Designing a small binder for a Pseudomonas GGDEF domain

How can a small helical protein grip a surface that mixes oily side chains with charged ones and open loops? The site on this GGDEF domain-containing protein from Pseudomonas poses that problem: a binder has to cover nonpolar groups without leaving polar ones stranded from water. All structures and effects on binding described here come from a prediction model, not from laboratory tests.

The target sequence is DPLTQLWNRAGFDALHRHELELAQANEQNAGIIYSDIDHFKRINDTYGHKAGDTVLREAASRLRAALRPEDLLARFGGEEFVALVRVRDHLELSVVANRIRELMEATPIDCAGTPVTMTISAGCTLARHAEELERSLARADAAFYEAKRGGRNRVVSA

The starting binder, 63 residues long, is MTEPEKEALKLFEEALKSNTKEAYDKLIKYLLSHPDASEKFFENPEFVDKFYILYRKFQRENQ

The predicted pose of the binder on its target:
Amino acid sequence: DPLTQLWNRAGFDALHRHELELAQANEQNAGIIYSDIDHFKRINDTYGHKAGDTVLREAASRLRAALRPEDLLARFGGEEFVALVRVRDHLELSVVANRIRELMEATPIDCAGTPVTMTISAGCTLARHAEELERSLARADAAFYEAKRGGRNRVVSA
Amino acid sequence: MTEPEKEALKLFEEALKSNTKEAYDKLIKYLLSHPDASEKFFENPEFVDKFYILYRKFQRENQ
């Protein structure tokens, strides 16, 4: 992704398969975190598309800083970000996802001297044994939708 | 192949041959900056398998 220097969908899908195979070989768990910037259209409408691009870059930077080098991070499009993280169980996955949420809202983003506050909503789920990526993504996406319906700026686990 | 696809393969071959972080970083920067080239690159399973070895070595150890 030229704007954020994150993987796109194609890179995520290709690397995800190898990461899951490695996790299975080591009897480890992997979790998916599907997140979206709350009210991103409003940020663009209020502050302009240059500010929106700055928000996207900063969101990507905060996500990368919150994750380990071995965790997989991608921008799927627009304001959607997807991560594959190594975790012991669903509780640890929730902790990681909520840490990301907290980091997103903690510090306003400097958009050419104007502070812009942003938050994210996220859904997270463990990748199940022998489960295809599309099913794991769909479950995380459904949980993200519940987070959005529940008032945004929150994480839902599925 | 398009010119970006040829450049991605050239950078890939250089990274495989040299096995250095510098060559890997050039390849990564190019793939991340050229979506069409990266999409085509990742469609080839042999490329993905070899790329993952470099990725595991340099990306997972980059901290």
């Amino acid at each position: 992704d030229p704007l954020t220097q994150l993987w796109n969908r194609a890179g995520f899908d290709a690397l995800h398969r190898h990461e899951l195979e490695l996790a299975q070989a080591n009897e480890q768990n992997a979790g998916i975190i599907y997140s979206d910037i709350d009210h991103f259209k409003r940020i663009n409408d209020t502050y302009g598309h240059k500010a929106g691009d700055t928000v996207l870059r900063e969101a990507a930077s905060r996500l990368r800083a919150a994750l380990r080098p071995e965790d997989l991070l991608a921008r799927f499009g627009g304001e959607e970000f997807v991560a594959l993280v190594r975790v012991r169980d669903h509780l640890e996955l929730s902790v990681v996802a909520n840490r990301i949420r907290e980091l997103m809202e903690a510090t306003p983003i400097d958009c050419a001297g104007t502070p812009v506050t942003m938050t994210i909503s996220a859904g997270c789920t463990l990748a199940r044994h022998a489960e295809e990526l599309e099913r794991s993504l769909a479950r995380a996406d459904a949980a993200f939708y519940e987070a959005k319906r529940g008032g945004r700026n929150r994480v839902v686990s599925a | 192949m398009t010119e970006p696809e040829k450049e991605a393969l050239k950078l890939f071959e250089e990274a495989l041959k040299s096995n250095t972080k510098e060559a890997y970083d050039k390849l990564i920067k190019y793939l991340l900056s050229h979506p069409d080239a990266s999409e085509k690159f990742f469609e080839n399973p042999e490329f993905v398998d070899k790329f993952y070895i470099l990725y595991r070595k340099f990306q997972r150890e980059n901290q």

Each round alters the reference, meaning the best design so far, and is compared with it.

What happens when binder Arg56, in helix 4, changes to Tyr? The substitution is predicted to be harmless. Tyrosine rests against target Leu22, which arginine only grazes, and binder Asp49 gains a salt bridge to target Arg17. These added contacts bring no clear benefit, and Arg56 stays.

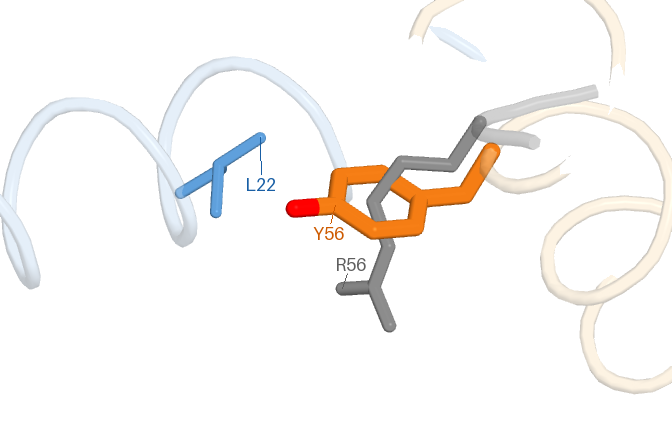
Arg56 to Tyr beside target Leu22, with the old side chain gray, the new one orange and target residues blue. The close-ups each come from a single predicted structure, whose polar contacts are dashed; the text counts only contacts that most of the models share.

How do Ser38 to Thr and Phe42 to Tyr fare together in helix 3? The pair is far inferior by the score and is discarded. In the reference, Ser38 hydrogen-bonds to target Asn8, while Phe42 lies against target Trp7, Ala10, Gly11 and Ala14. The variant cannot be placed reliably on the target. An extra methyl or hydroxyl may crowd this patch, but neither can be singled out.

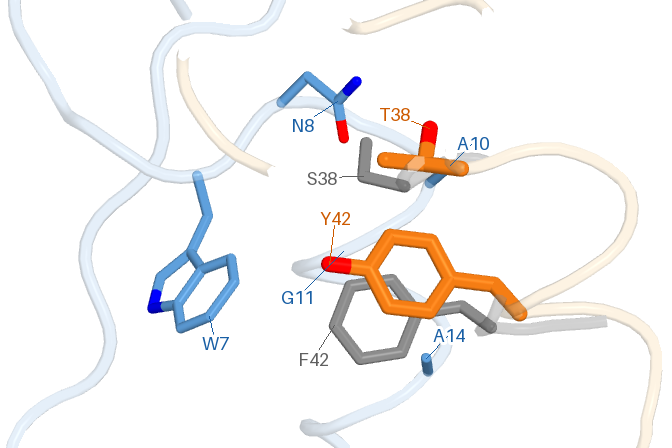
Ser38 to Thr and Phe42 to Tyr, with target Trp7, Asn8, Ala10, Gly11 and Ala14.

What about Ser38 to Gln alone? This design is predicted to bind better and becomes the reference. Where serine offers a hydrogen bond to target Asn8, glutamine lies along Trp7 and Asn8 and bonds to the backbone of Asn8 and Gly11. Its length probably lets it cover nonpolar surface while delivering an amide to the main chain.

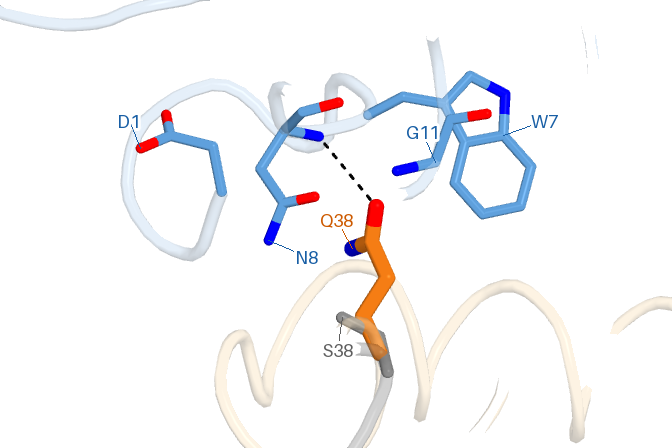
Ser38 to Gln, with target Asp1, Trp7, Asn8 and Gly11.

Does Asn62 to Ser, in the binder's tail, make a difference? The score is about level, so Asn62 remains. Neither polar side chain keeps up any contact with the target.

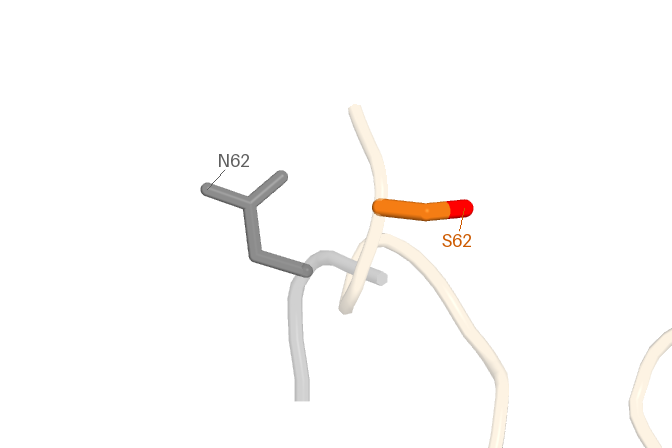
Asn62 to Ser, with the old binder overlaid on the new pose and no target residue near enough to draw.

And Asn62 to Met? This too is predicted to be harmless, and is not kept. The longer, oilier side chain also finds no lasting partner, suggesting that the position lies outside the interface.

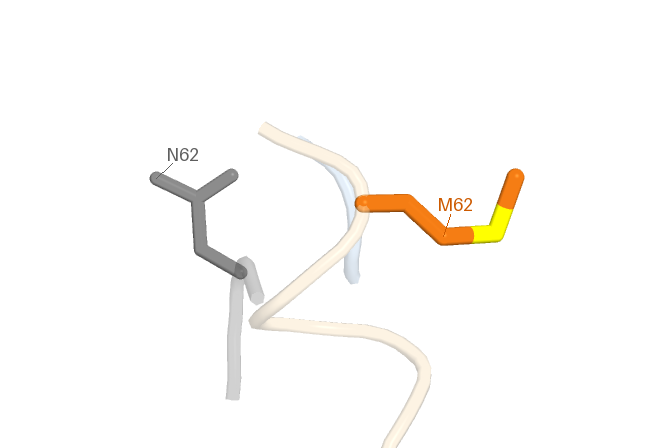
Asn62 to Met, with the old binder overlaid on the new pose and no target residue within drawing range.

What follows from Ser33 to Ala in helix 2 with Tyr52 to Asn in helix 4? Predicted binding is worse, and both are dropped. Alanine cannot make serine's hydrogen bond to target Gln5. Tyr52 covers target His18 and Glu19 and hydrogen-bonds to the latter, whereas asparagine bonds to the backbone of Ala14. Binder Tyr55 and Arg56 take over some of those contacts, but Asp49 loses its bond to target His18. Losing the ring is a plausible cause, though the round does not isolate it.

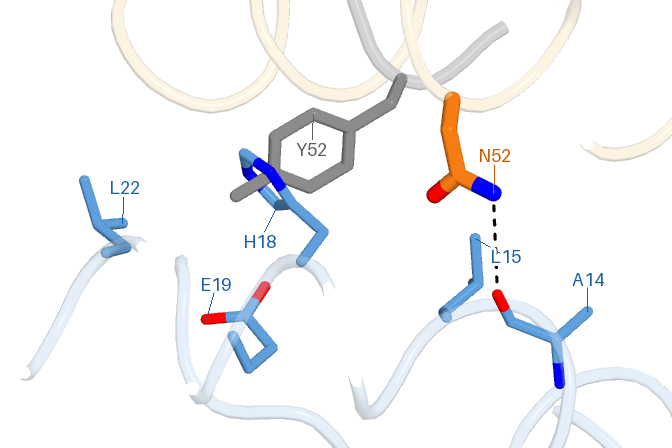
Tyr52 to Asn, with target Ala14, Leu15, His18, Glu19 and Leu22.

How does helix 2 respond to Leu32 to Phe with Ser33 to Asp? The pair is superior by the score, and both enter the reference. Like leucine, phenylalanine sits against target Gln5, Leu6 and Trp7, with its backbone bonded to that of Asp1. Aspartate keeps the hydrogen bond to Gln5. The unchanged partners do not explain the gain, although a broader ring may cover them more fully.

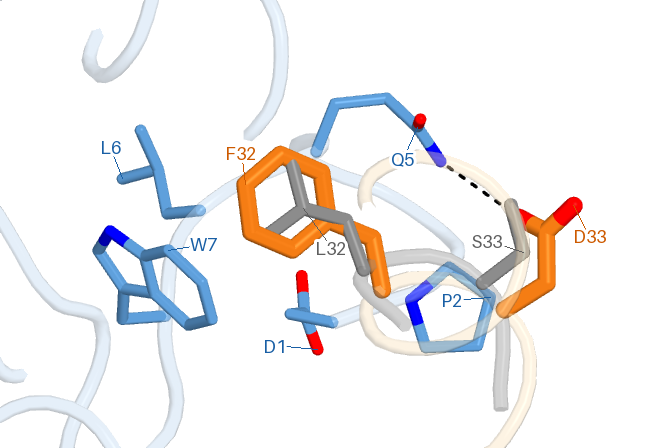
Leu32 to Phe and Ser33 to Asp, with target Asp1, Pro2, Gln5, Leu6 and Trp7.

What is the effect of Gln38 to Asn? It is predicted to be very harmful, so glutamine stays. Asparagine has the same amide on a chain one carbon shorter, and merely brushes target Trp7, Asn8, Ala10 and Gly11. The bond to the Asn8 backbone disappears, as does one from binder Pro35 to Asn8. Since the smaller serine is tolerated, the likely trouble is an amide held at the wrong distance, beyond any simple loss of size.

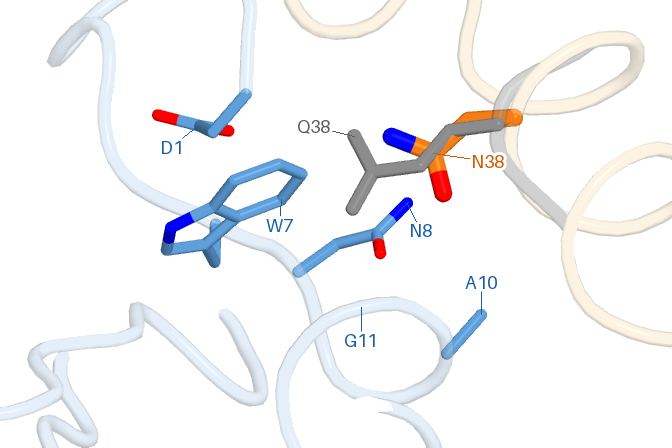
Gln38 to Asn, with target Asp1, Trp7, Asn8, Ala10 and Gly11.

Where does Phe32 to Arg lead? The design is predicted to bind far worse and is set aside. Arginine retains the contacts with target Asp1, Gln5, Leu6 and Trp7, and even adds a hydrogen bond to the Gln5 backbone. Partly burying a charge where leucine and phenylalanine both fit probably costs more than that bond repays.

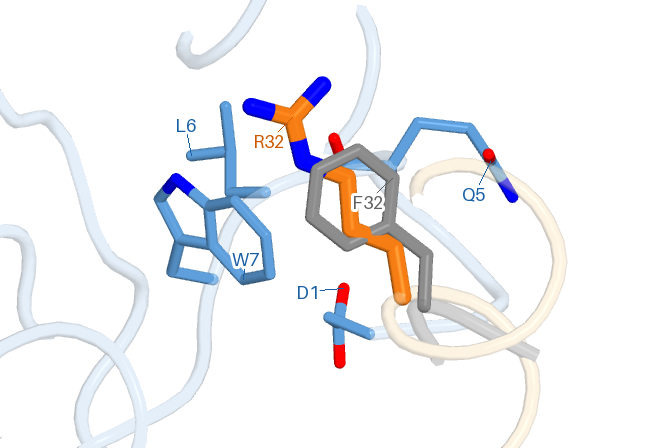
Phe32 to Arg, with target Asp1, Gln5, Leu6 and Trp7.

What comes of Phe32 to Thr together with Phe42 to Leu? The result is far inferior by the score, and both phenylalanines are retained. No dependable bound arrangement emerges. The reference has one ring on each of two patches that meet at target Trp7, so shrinking both plausibly removes too much nonpolar cover. Their separate shares are unknown.

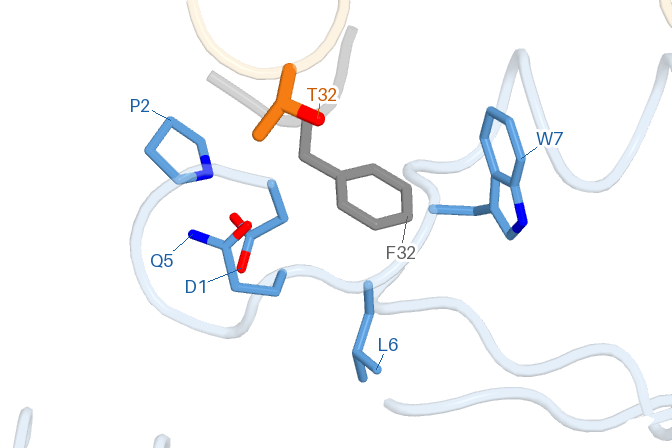
Phe32 to Thr, with target Asp1, Pro2, Gln5, Leu6 and Trp7.

How does Asp33 to Ser fare alongside Val48 to Ser in helix 4? Together they are predicted to be harmless, and the reference stands. Ser33 only skims target Pro2 and Gln5, without aspartate's hydrogen bond. Ser48 trades valine's contact with target Ala14 for a hydrogen bond to His18. This hints that Phe32 supplies the earlier gain, but the two serines could also offset each other.

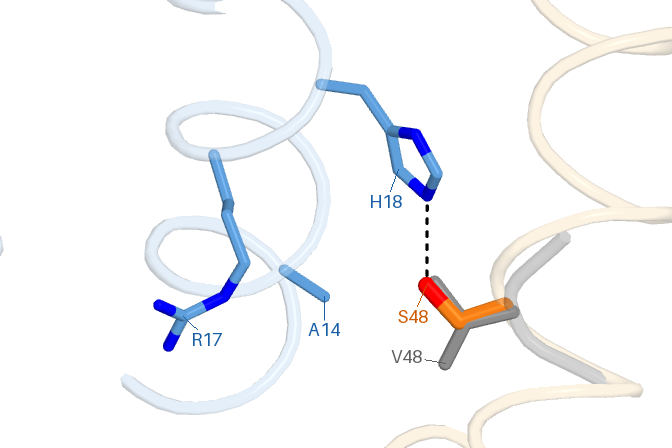
Val48 to Ser, with target Ala14, Arg17 and His18.

What about Asp33 to Glu with Pro35 to Ala, in helix 3? This combination is predicted to be harmful and is left behind. Glutamate leans on target Pro2 instead of bonding to Gln5. Alanine gives up proline's contact with Pro2 and its backbone bond to Asn8. Because the previous round tolerates losing the Gln5 bond, proline's removal is the likelier cause, though that is an inference.

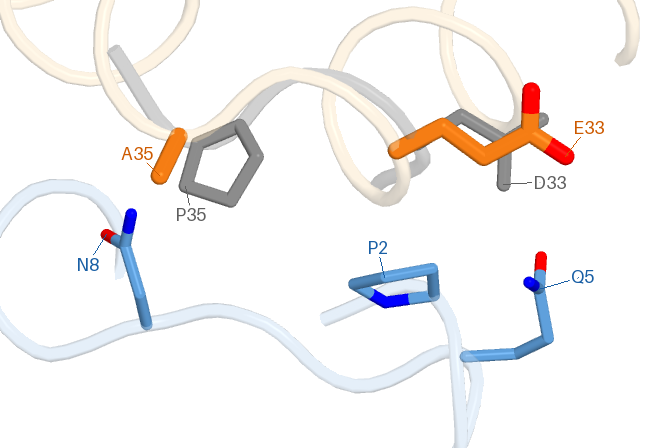
Asp33 to Glu and Pro35 to Ala, with target Pro2, Gln5 and Asn8.

What does Tyr55 to Phe do in helix 4? It is predicted to be helpful, and the variant becomes the reference. Tyrosine touches target Leu15, while phenylalanine settles against Glu70 and Leu72, and binder Gln59 gains a hydrogen bond to the backbone of target Pro69. Without a hydroxyl to satisfy, the ring may be freer to tuck in beside Leu72.

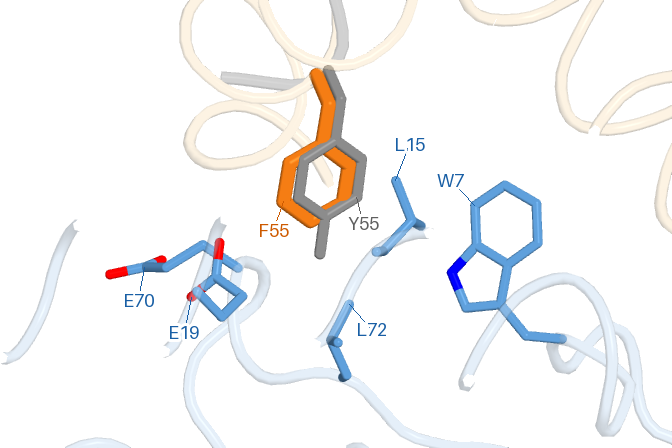
Tyr55 to Phe, with target Trp7, Leu15, Glu19, Glu70 and Leu72.

Does Val48 to Thr matter? Predicted binding is essentially unchanged, and valine stays. The two side chains are similar in shape and both touch target Ala14. Along with the serine result, this suggests a position that accepts small polar groups.

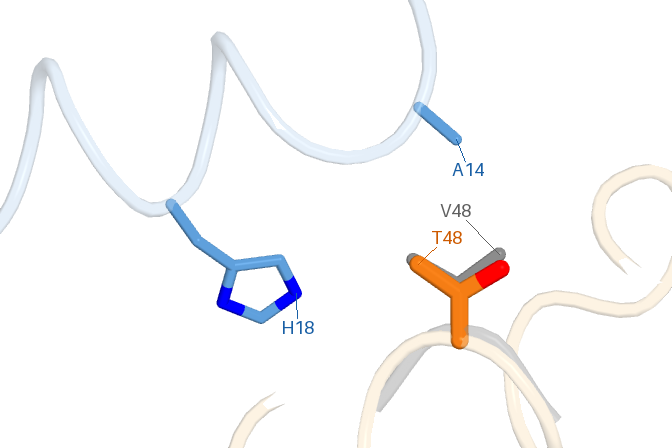
Val48 to Thr, with target Ala14 and His18.

How is Pro45 to Glu, early in helix 4, received? By the score it is neither superior nor inferior, so it is not adopted. Neither residue touches the target consistently, and the new charge presumably faces water.

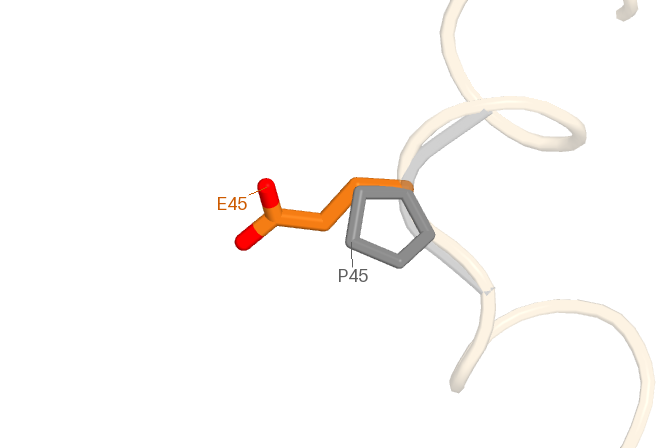
Pro45 to Glu, with no target residue near enough to draw.

What happens with Leu31 to Met in helix 2? The substitution is predicted to be harmless, and leucine is kept. Both rest on target Trp7, apparently providing equivalent nonpolar cover.

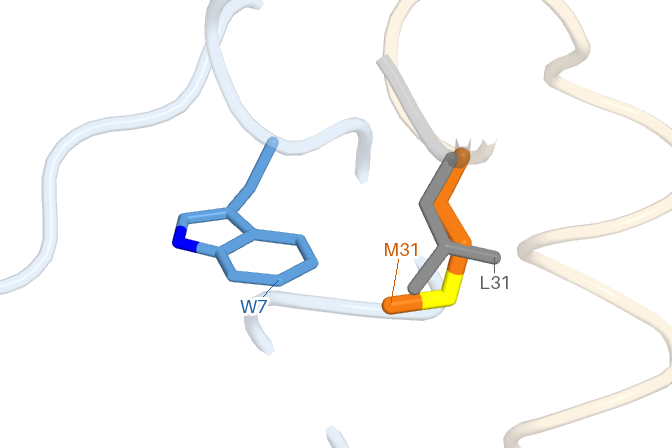
Leu31 to Met beside target Trp7.

And Tyr30 to Ala in helix 2 with Phe47 to Tyr in helix 4? The pair is predicted to bind about as well as the reference, which is left as it is. Neither position has a steady target partner before or after, which probably explains the indifference.

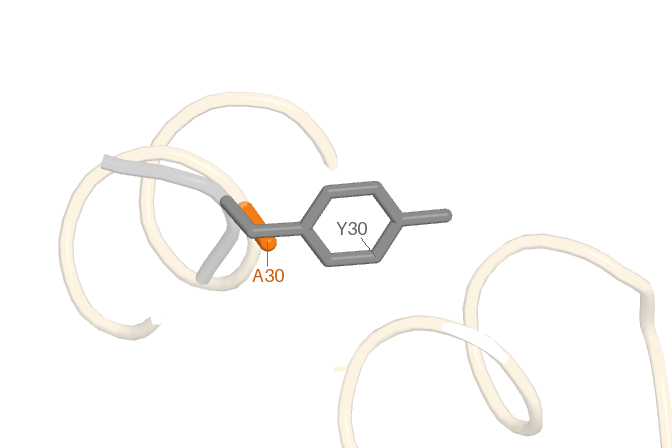
Tyr30 to Ala, with no target residue close enough to show.

The best design overall carries Leu32 to Phe, Ser33 to Asp, Ser38 to Gln and Tyr55 to Phe. It is far superior to the start by the score, and its interface is predicted with confidence.

Its sequence is MTEPEKEALKLFEEALKSNTKEAYDKLIKYLFDHPDAQEKFFENPEFVDKFYILFRKFQRENQ

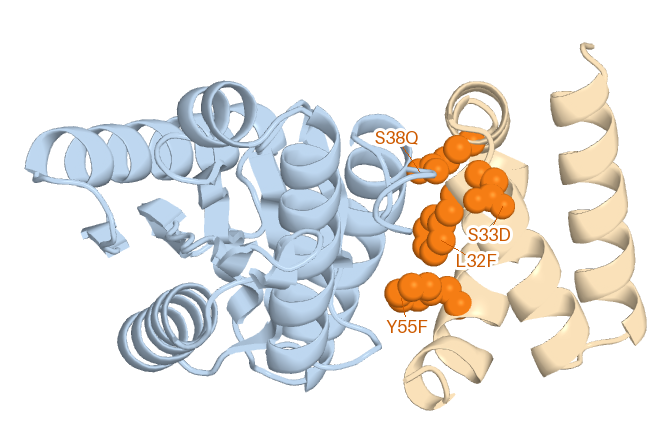
The final complex, with the target pale blue, the binder pale orange and side chains that differ from the start as orange spheres.

So what does this target want from a binder? The predictions favor nonpolar cover around target Trp7, supplied by binder Ile28, Leu31, Phe32, Phe42 and Phe51, with Met acceptable at 31. They favor glutamine at binder position 38, reaching the target backbone at Asn8, and phenylalanine at 55, beside target Glu70 and Leu72. Binder Pro35 near target Pro2, and Tyr52 across target His18 and Glu19, seem worth keeping, although the evidence for them and for Phe42 comes only from paired substitutions.

The predictions argue against arginine at binder position 32, asparagine at 38, shrinking the rings at 32 and 42 together, and combining Thr38 with Tyr42. Binder positions 30, 45, 47, 48, 56 and 62 tolerate the substitutions tried. An added hydrogen bond or salt bridge does not by itself improve predicted binding here, and the side chain's shape and polarity appear to count for more.